Target, a bacterial DNA-binding transcriptional regulator of the PadR family: MENKILRKLFLGFIHIHILYHADKEGIYGSWMLEELKGHGYDISAGTLYPILHQMEKDGLLYKKEIKVEGHIRKYYGATGQGVEVMKEARVKAYELFKEIK

Starting nanobody (VHH): QVQLVESGGGLVQAGGSLRLSCAASGFTGKVWRMEWYRQAPGKEREGLGTIGGTGHGTRYADSVKGRFTISRDNAKNTVYLQMNSLKPEDTAVYYCNVLVRPNDETFGLYWGQGTQVTVSA

The two are predicted to dock like this:
């Protein structure tokens, strides 16, 4: 991350990506890591997993464990509060895009 | 009662193609994720890939990457597995599962009964 301002913005965008996918389809760590890389974010597991944990602590995500083929998979979904944050962020992102377009 | 029905299996020659379907019914709420698995005789069940509710972020096992494609039709709650360039080692019973979110913060995982795919040399 070459510019400090851009780093802050991209980490913020990553939080919104997490909320969107957690609400629409549930997520788990390794899946989300690859999804973010597919959007062009250069993020490591060492950065992403603490973000997921903190978002759960902050009440934006909830975690559920499901046994799949004898193994426990930890899925994250978005809470009602998390969805509200995502919706507000979406409105602000759209307003910004229109302004600077 | 949640039900999953796989279909589209059958006998196909090596190099051929098949399209499997998995239709989910009998639930309320959102389909969060659908996955495909297969089990060859005498082998452990193998995960083939996953697709989420957005239709993005598909993931595939290395053994089928480039040959198999997962897609879904949200209006029908149906997931598809397009299998191209089939090989005799793809012979297996193919299963789907669905992770359903009936309401906020609850969910259920359901499996189909499977459909046989046989690939002849």
């Amino acid at each position: 991350m070459e510019n400090k301002i851009l780093r802050k913005l991209f980490l913020g965008f990553i939080h919104i990506h997490i909320l969107y996918h957690a609400d629409k389809e549930g997520i788990y760590g390794s899946w989300m890591l690859e999804e973010l890389k597919g959007h062009g974010y250069d993020i490591s597991a060492g950065t992403l997993y603490p973000i997921l944990h903190q978002m759960e602590k902050d009440g934006l995500l909830y975690k559920k464990e499901i046994k799949v083929e004898g193994h426990i998979r930890k899925y994250y979904g978005a809470t009602g509060q998390g969805v509200e944050v995502m919706k507000e962020a979406r409105v602000k992102a759209y307003e910004l895009f229109k302004e600077i377009k | 009662q949640v039900q999953l029905v796989e279909s589209g299996g059958g006998l196909v020659q090596a190099g051929g193609s098949l399209r499997l379907s998995c239709a989910a019914s009998g639930f309320t709420g959102k389909v969060w994720r659908m996955e495909w698995y297969r089990q060859a005789p005498g082998k452990e069940r193998e995960g083939l890939g996953t697709i989420g509710g957005t239709g993005h972020g598909t993931r595939y096992a290395d053994s089928v990457k480039g040959r198999f494609t997962i897609s879904r039709d949200n209006a029908k709650n149906t997931v598809y597995l397009q299998m191209n360039s089939l090989k005799p080692e793809d012979t297996a019973v193919y299963y789907c599962n669905v992770l359903v979110r009936p309401n906020d913060e609850t969910f259920g995982l359901y499996w189909g009964q499977g459909t046989q795919v046989t690939v002849s040399a």

The site spans a helical region of the target, including the loop around Glu25, and the neighbouring strands that carry Lys64, Ile66 and Tyr75. The nanobody's CDR1 and CDR2 mainly face the first part, CDR3 lies along the strands, and framework residues reach the target's Glu69. Numbering is sequential along each chain, with no antibody scheme.

Every structure here, and every conclusion about binding, is computed rather than measured. Each variant is built on and compared with the best design so far, called the reference.

## Variant 1: E105V

Glu105, in the nanobody's CDR3, has no lasting contact with the starting design's target. With valine there, computed binding stays about level. Val105 makes no steady contact either, so the lost charge seems to matter little in this pose. The starting design remains the reference.

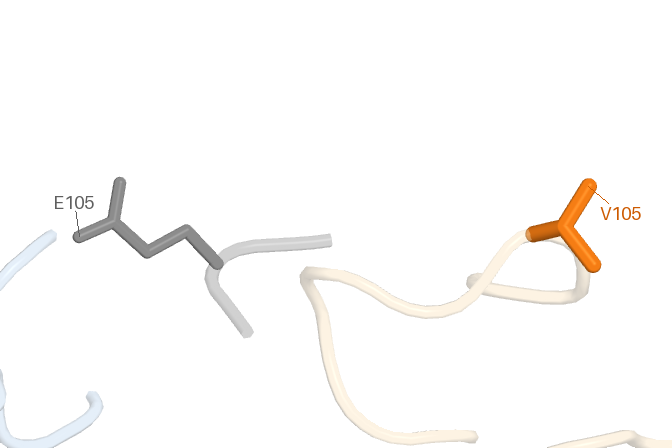
E105V, with the old binder laid onto the new pose and no target residue near enough to draw; close-ups show the old side chain in gray, the new one in orange and target residues in blue. Here and below, any dashes link polar atoms that lie close in one sampled model; a bond that most other predictions lack is treated as absent in the text.

## Variant 2: T54L

Thr54 in CDR2 rests against the target's Tyr20, Lys24 and Glu25, hydrogen bonding to Glu25 through both side chain and backbone. Leucine makes the modelled interaction stronger. It gives up the side-chain bond but keeps the backbone one, and extends the packing to the target's His21. The nanobody's Arg33 also gains a salt bridge to Glu25. A longer hydrocarbon probably covers the rings and the aliphatic stems of this patch better. T54L enters the reference.

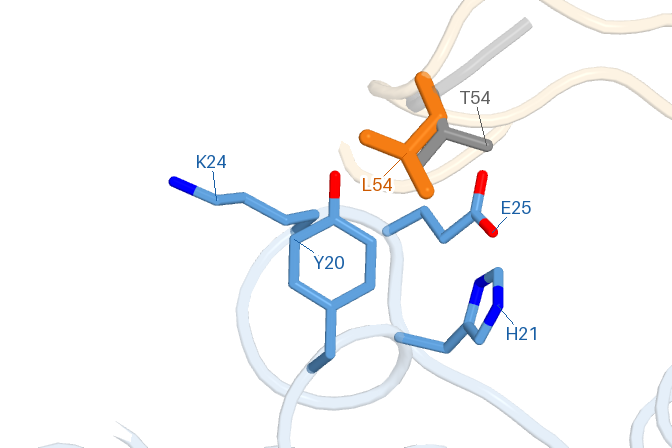
T54L beside the target's Tyr20, His21, Lys24 and Glu25.

## Variant 3: L99A

Leu99 in CDR3 lies against the target's Ile66 and Tyr75. Computed binding goes down when it is cut back to alanine. Ala99 still touches Tyr75 but falls short of Ile66, and that lost hydrophobic contact, with nothing to replace it, is the likely cost. Leucine stays.

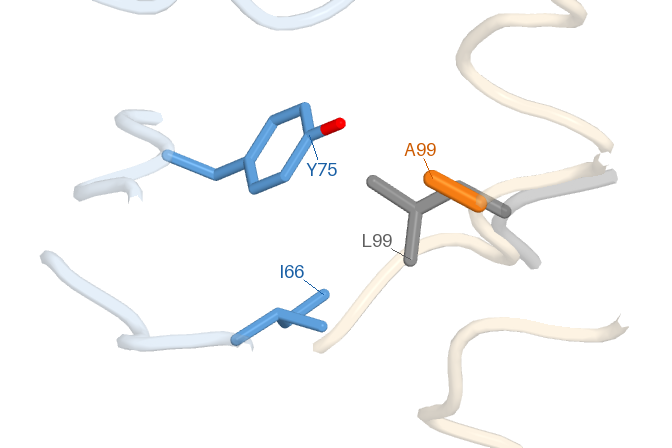
L99A with the target's Ile66 and Tyr75.

## Variant 4: G52D

Gly52 in CDR2 only grazes the target's Glu25. With aspartate, the modelled interaction gets much weaker, and no reliable pose emerges. There are therefore no new contacts to read, but a side chain may simply not fit here, and an acid next to Glu25 could add repulsion. The mutation is dropped.

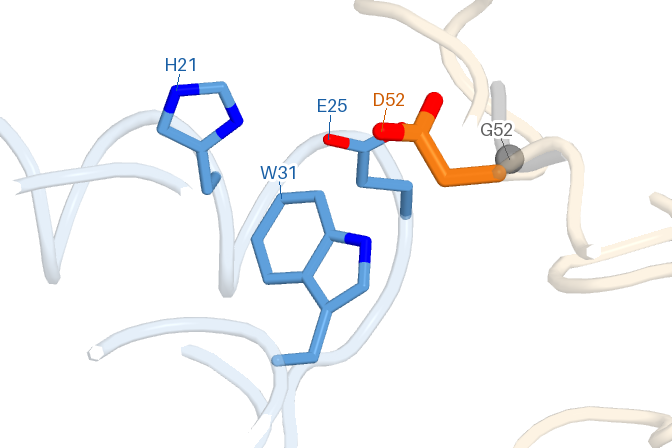
G52D laid onto the earlier design's pose, with the target's His21, Glu25 and Trp31.

## Variant 5: L109W

The nanobody's Leu109 sits on the target's Ile66 and Val68. Tryptophan sends computed binding sharply down. It keeps Ile66 but loses Val68, and the framework's Tyr37 comes away from the target's Glu69. The rigid indole is probably too bulky for this aliphatic patch and disturbs the packing nearby. The reference keeps Leu109.

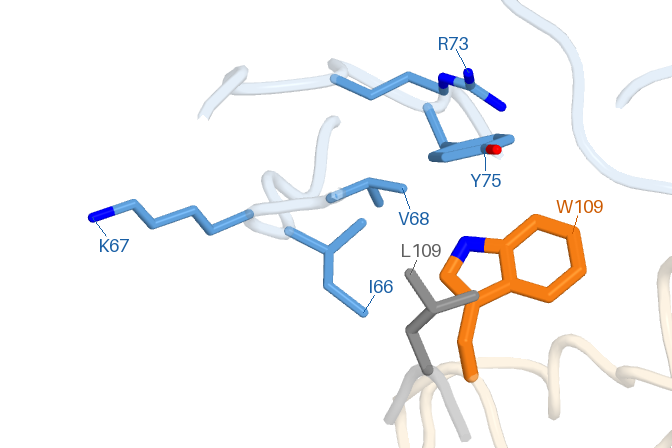
L109W among the target's Ile66, Lys67, Val68, Arg73 and Tyr75.

## Variant 6: T50W

Thr50 in CDR2 makes only glancing contact with the target's Tyr28 and Trp31. The modelled interaction gets weaker with tryptophan. The new ring does pack against Trp31, but the nanobody's Arg33 loses its salt bridge to Glu25 and ends up near the target's Arg73, while the nanobody's Lys30 approaches the target's Lys24. The added bulk seems to push like charges together, and Thr50 is retained.

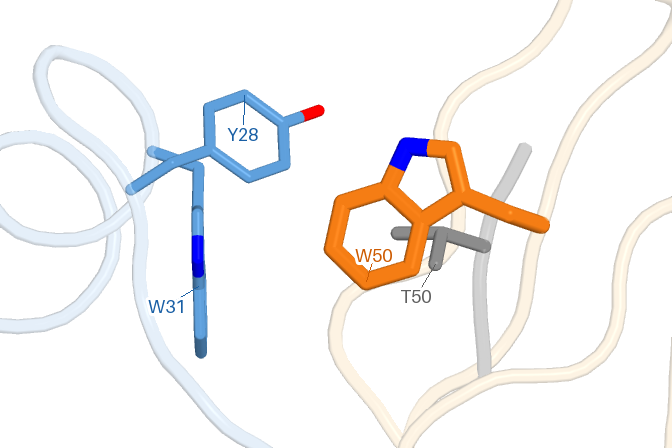
T50W next to the target's Tyr28 and Trp31.

## Variant 7: G52Y and F107Y

Two nanobody positions change: Gly52, which skims the target's Glu25, and Phe107, which rests on the target's Lys64 and Ile66. Computed binding drops steeply, and the complex cannot be placed with confidence. Given the aspartate result, crowding at position 52 is a reasonable suspect, but the two effects cannot be separated. Neither mutation is kept.

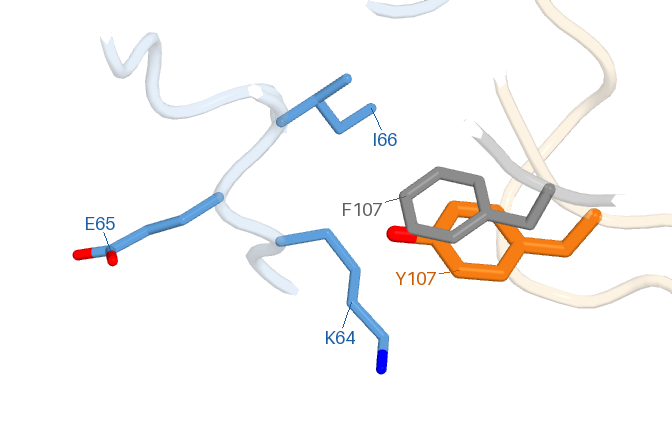
F107Y with the target's Lys64, Glu65 and Ile66.

## Variant 8: L99T and F107I

Both positions are in CDR3, where Leu99 touches the target's Ile66 and Tyr75, and Phe107 its Lys64 and Ile66. The pair leaves the modelled interaction essentially unchanged. Thr99 holds only Tyr75, while Ile107 reaches Lys64, Ile66 and Tyr75. An aliphatic residue at 107 may make up for the smaller one at 99, though neither is tested alone. The reference stands.

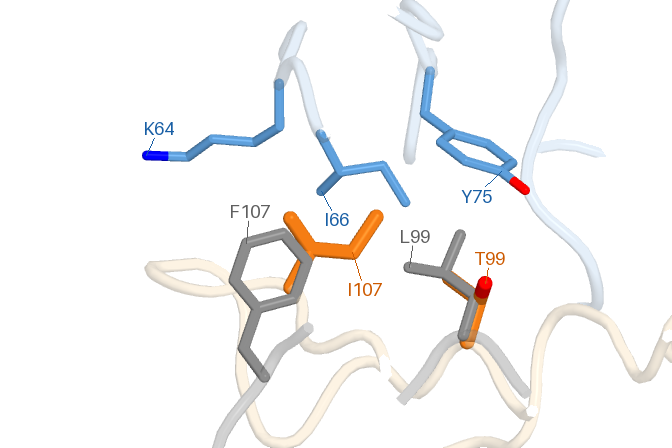
F107I and L99T against the target's Lys64, Ile66 and Tyr75.

## Variant 9: L109Y

Leu109, the nanobody's contact with the target's Ile66 and Val68, now becomes tyrosine. Computed binding goes down by a large margin. Tyr109 keeps both contacts and even hydrogen bonds to the target's Tyr75, so the local picture does not explain the drop. Farther off, the nanobody's Arg33 loses its hold on Glu25. As with tryptophan, a ring here may shift how the whole nanobody sits. It is not adopted.

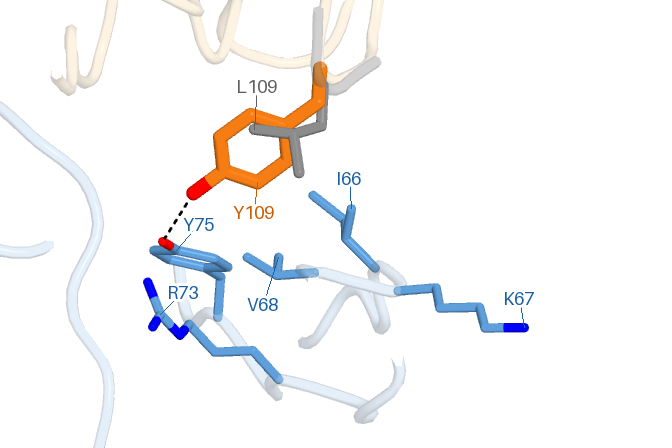
L109Y with the target's Ile66, Lys67, Val68, Arg73 and Tyr75.

## Variant 10: L54D

Leu54 in CDR2 covers the target's Tyr20, His21, Lys24 and Glu25, with a backbone hydrogen bond to Glu25. Aspartate gives a weaker modelled interaction. It forms a salt bridge with Lys24, but sits close to the negative Glu25 and loses both the packing and the backbone bond. An exposed ion pair apparently cannot repay that, so Leu54 remains.

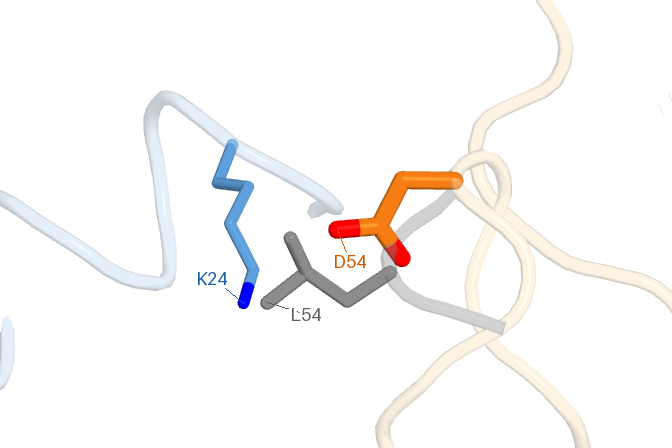
L54D and the target's Lys24, with the old binder laid onto the new pose.

## Variant 11: L54I and L99N

This variant replaces the nanobody's Leu54, on the target patch from Tyr20 to Glu25, and its Leu99, on the target's Ile66 and Tyr75. Computed binding falls a long way, with no dependable pose. Isoleucine branches closer to the backbone than leucine, and asparagine puts a polar amide against a hydrophobic surface. Either or both could be responsible, and both are discarded.

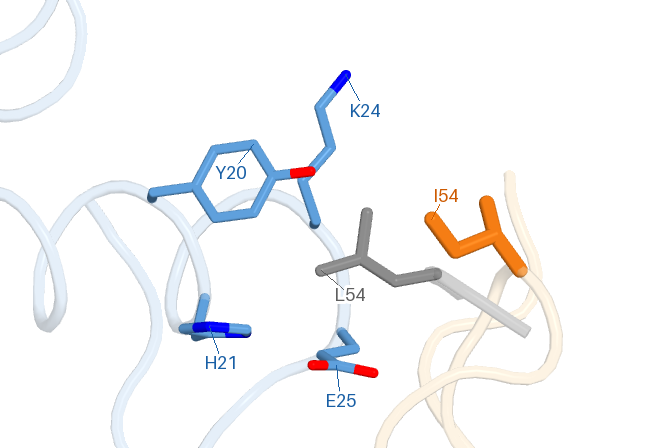
L54I beside the target's Tyr20, His21, Lys24 and Glu25.

## Variant 12: G108E

Gly108 in CDR3 has no persistent contact with the target. With glutamate, computed binding goes up. Glu108 has no steady partner in this model either, so direct contact does not account for the gain. Elsewhere, the nanobody's Trp32 shifts from the target's Tyr62 and Tyr76 toward Ala22 and Asp23, and the nanobody's Glu35 hydrogen bonds to the target's Tyr28. Replacing a flexible glycine may settle the loop into a better shape. G108E joins T54L in the reference.

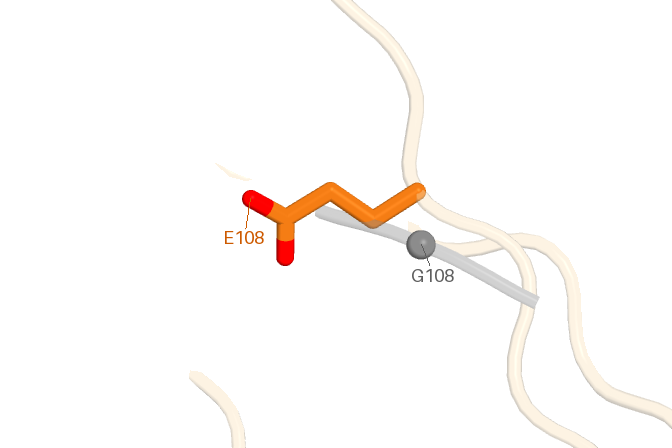
G108E, with no target residue close enough to be drawn.

## Variant 13: G52A

Gly52 of the nanobody, barely in contact with the target's Glu25, gains just a methyl group. The modelled interaction becomes far weaker. Ala52 packs against Glu25, but the nanobody's Trp32 leaves the target's Ala22 and Asp23, and its Arg45 loses packing on Glu69. Since every variant with a side chain here fares badly, the position probably needs glycine's small size or its backbone freedom. Glycine stays.

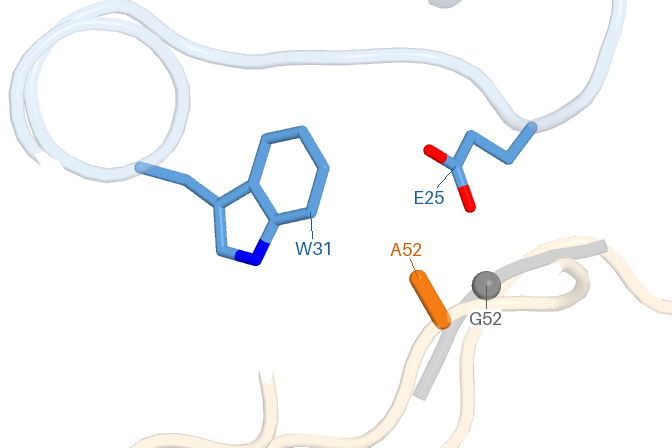
G52A with the target's Glu25 and Trp31.

## Variant 14: L99Y

In the current reference, the nanobody's Leu99 touches only the target's Tyr75. Tyrosine in its place brings computed binding down. Tyr99 both packs on and hydrogen bonds to Tyr75, but the nanobody's Glu35 swaps its bond to Tyr28 for one to Tyr75, and its Trp32 loses Ala22 and Asp23. The ring seems to rearrange its neighbours at a net cost, so it is not carried forward.

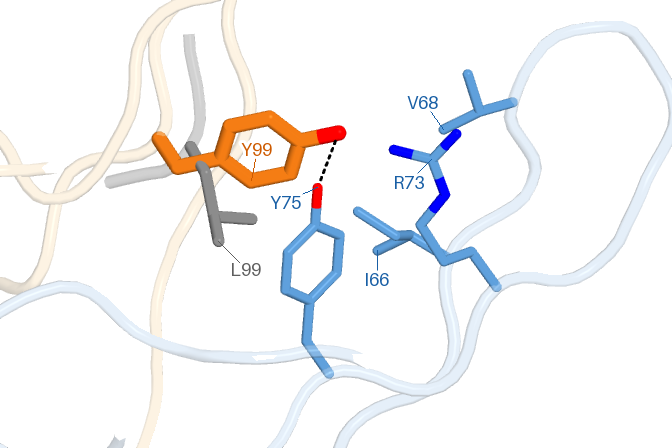
L99Y among the target's Ile66, Val68, Arg73 and Tyr75.

## Variant 15: G53S

Gly53 in CDR2 makes a backbone hydrogen bond to the target's Glu25. The modelled interaction is weaker with serine. Ser53 preserves that bond and adds one to the backbone of the target's Lys24, while the nanobody's Trp32 moves from Ala22 toward Lys24 and its Thr58 loses a bond to the target's Trp31. These trades do not clearly explain the decline. The reference is unchanged.

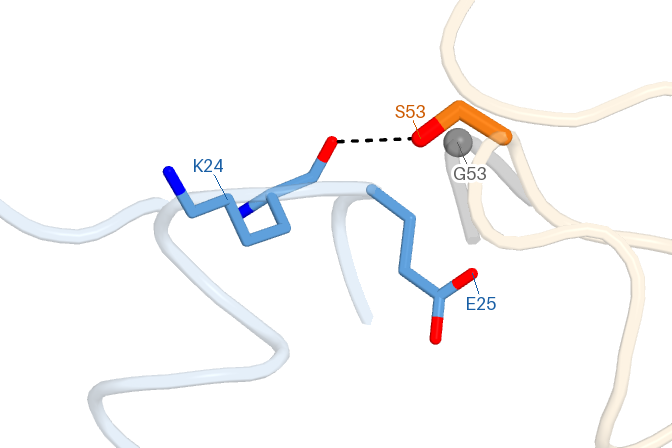
G53S next to the target's Lys24 and Glu25.

## Variant 16: G53R and E105L

The nanobody's Gly53 bonds through its backbone to the target's Glu25, and its Glu105 now brushes the target's Tyr62. With both replaced, computed binding holds about steady. Arg53 packs along Lys24 and Glu25 and bonds to the Lys24 backbone, while Leu105 still hardly meets Tyr62. The framework's Arg45 loses its salt bridge to the target's Glu69, so gains and losses may cancel. Neither mutation is taken up.

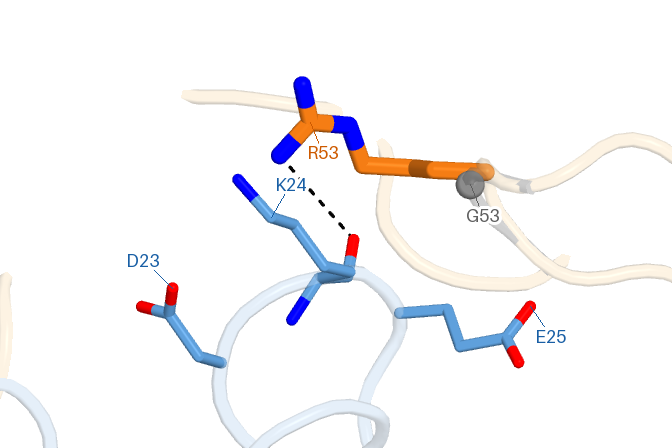
G53R with the target's Asp23, Lys24 and Glu25.

## Variant 17: G53S and F107M

Here the nanobody's Gly53, bonded to the target's Glu25, changes along with Phe107, which by now lies across the target's Tyr62, Lys64, Tyr75, Tyr76 and Gly77. The modelled interaction gets stronger. Ser53 again bonds to Glu25 and the Lys24 backbone. Met107 keeps all that packing except Gly77 and adds a backbone hydrogen bond to Lys64, and the framework's Tyr37 and Gly47 gain contacts with the target's Val68 and Glu69, respectively.

Because G53S alone lowers computed binding, methionine makes the difference in this background, perhaps because its flexible chain lets CDR3 lie closer to the strand. Whether serine helps once methionine is present is untested. Both enter the reference.

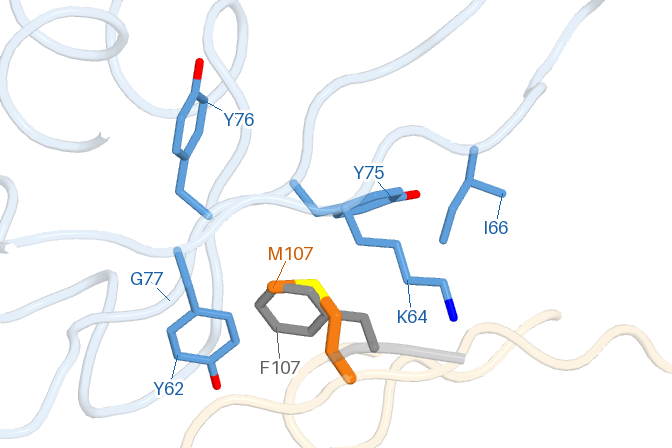
F107M against the target's Tyr62, Lys64, Ile66, Tyr75, Tyr76 and Gly77.

## Variant 18: T106G

Thr106 in CDR3 hydrogen bonds through its backbone to the target's Tyr62. Computed binding is about the same with glycine. Gly106 makes the same bond, which suggests that the side chain contributes little. The reference keeps threonine.

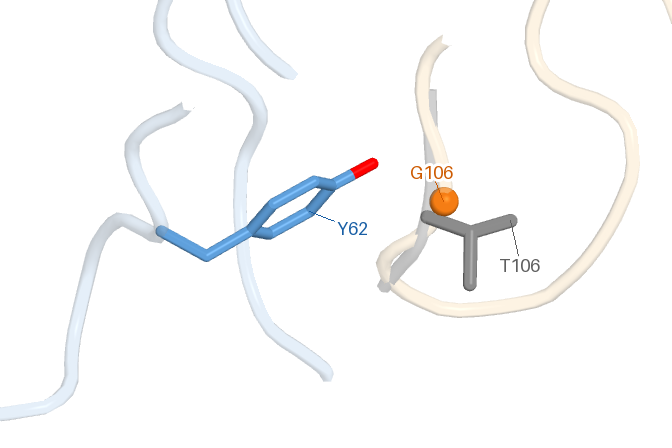
T106G with the target's Tyr62.

## The resulting design

The best design overall is variant 17, carrying G53S, T54L, F107M and G108E. Its computed binding is far above that of the starting nanobody, and its interface is predicted with confidence.

Final sequence: QVQLVESGGGLVQAGGSLRLSCAASGFTGKVWRMEWYRQAPGKEREGLGTIGSLGHGTRYADSVKGRFTISRDNAKNTVYLQMNSLKPEDTAVYYCNVLVRPNDETMELYWGQGTQVTVSA

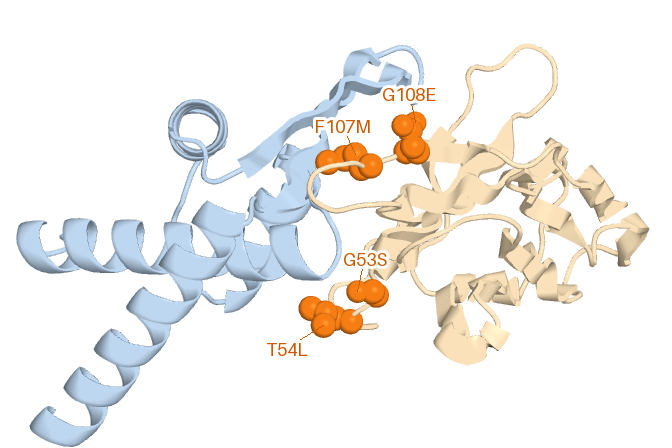
The whole final complex, with the target in pale blue, the nanobody in pale orange and the side chains that differ from the start as orange spheres.

## What this target wants

On the helical side, the predictions favor leucine at nanobody position 54, covering the target's Tyr20, Lys24 and Glu25, and glycine at 52. Hydrogen bonds from the nanobody's Lys30, Trp32, Arg33 and Ser53 to the target backbone between Lys24 and Gly26 complete that region, although serine is favored only alongside Met107.

Along the target's strands, they favor medium-sized, nonaromatic hydrophobic residues in CDR3: Leu99 on Tyr75, Leu109 on Ile66, and a flexible Met107 across Tyr62, Lys64, Tyr75 and Tyr76. Glutamate is preferred to glycine at 108, and in the final model it forms a salt bridge with the target's Lys64. Salt bridges from the nanobody's Glu35 to the target's Arg73, and from its Arg59 to the target's Glu35, are also present but untested. Nanobody positions 105 and 106 look tolerant.

The predictions argue against any side chain at nanobody position 52, large rings at 50, 99 or 109, alanine at 99, and aspartate at 54. An extra hydrogen bond or salt bridge does not raise computed binding here when the packing around it suffers.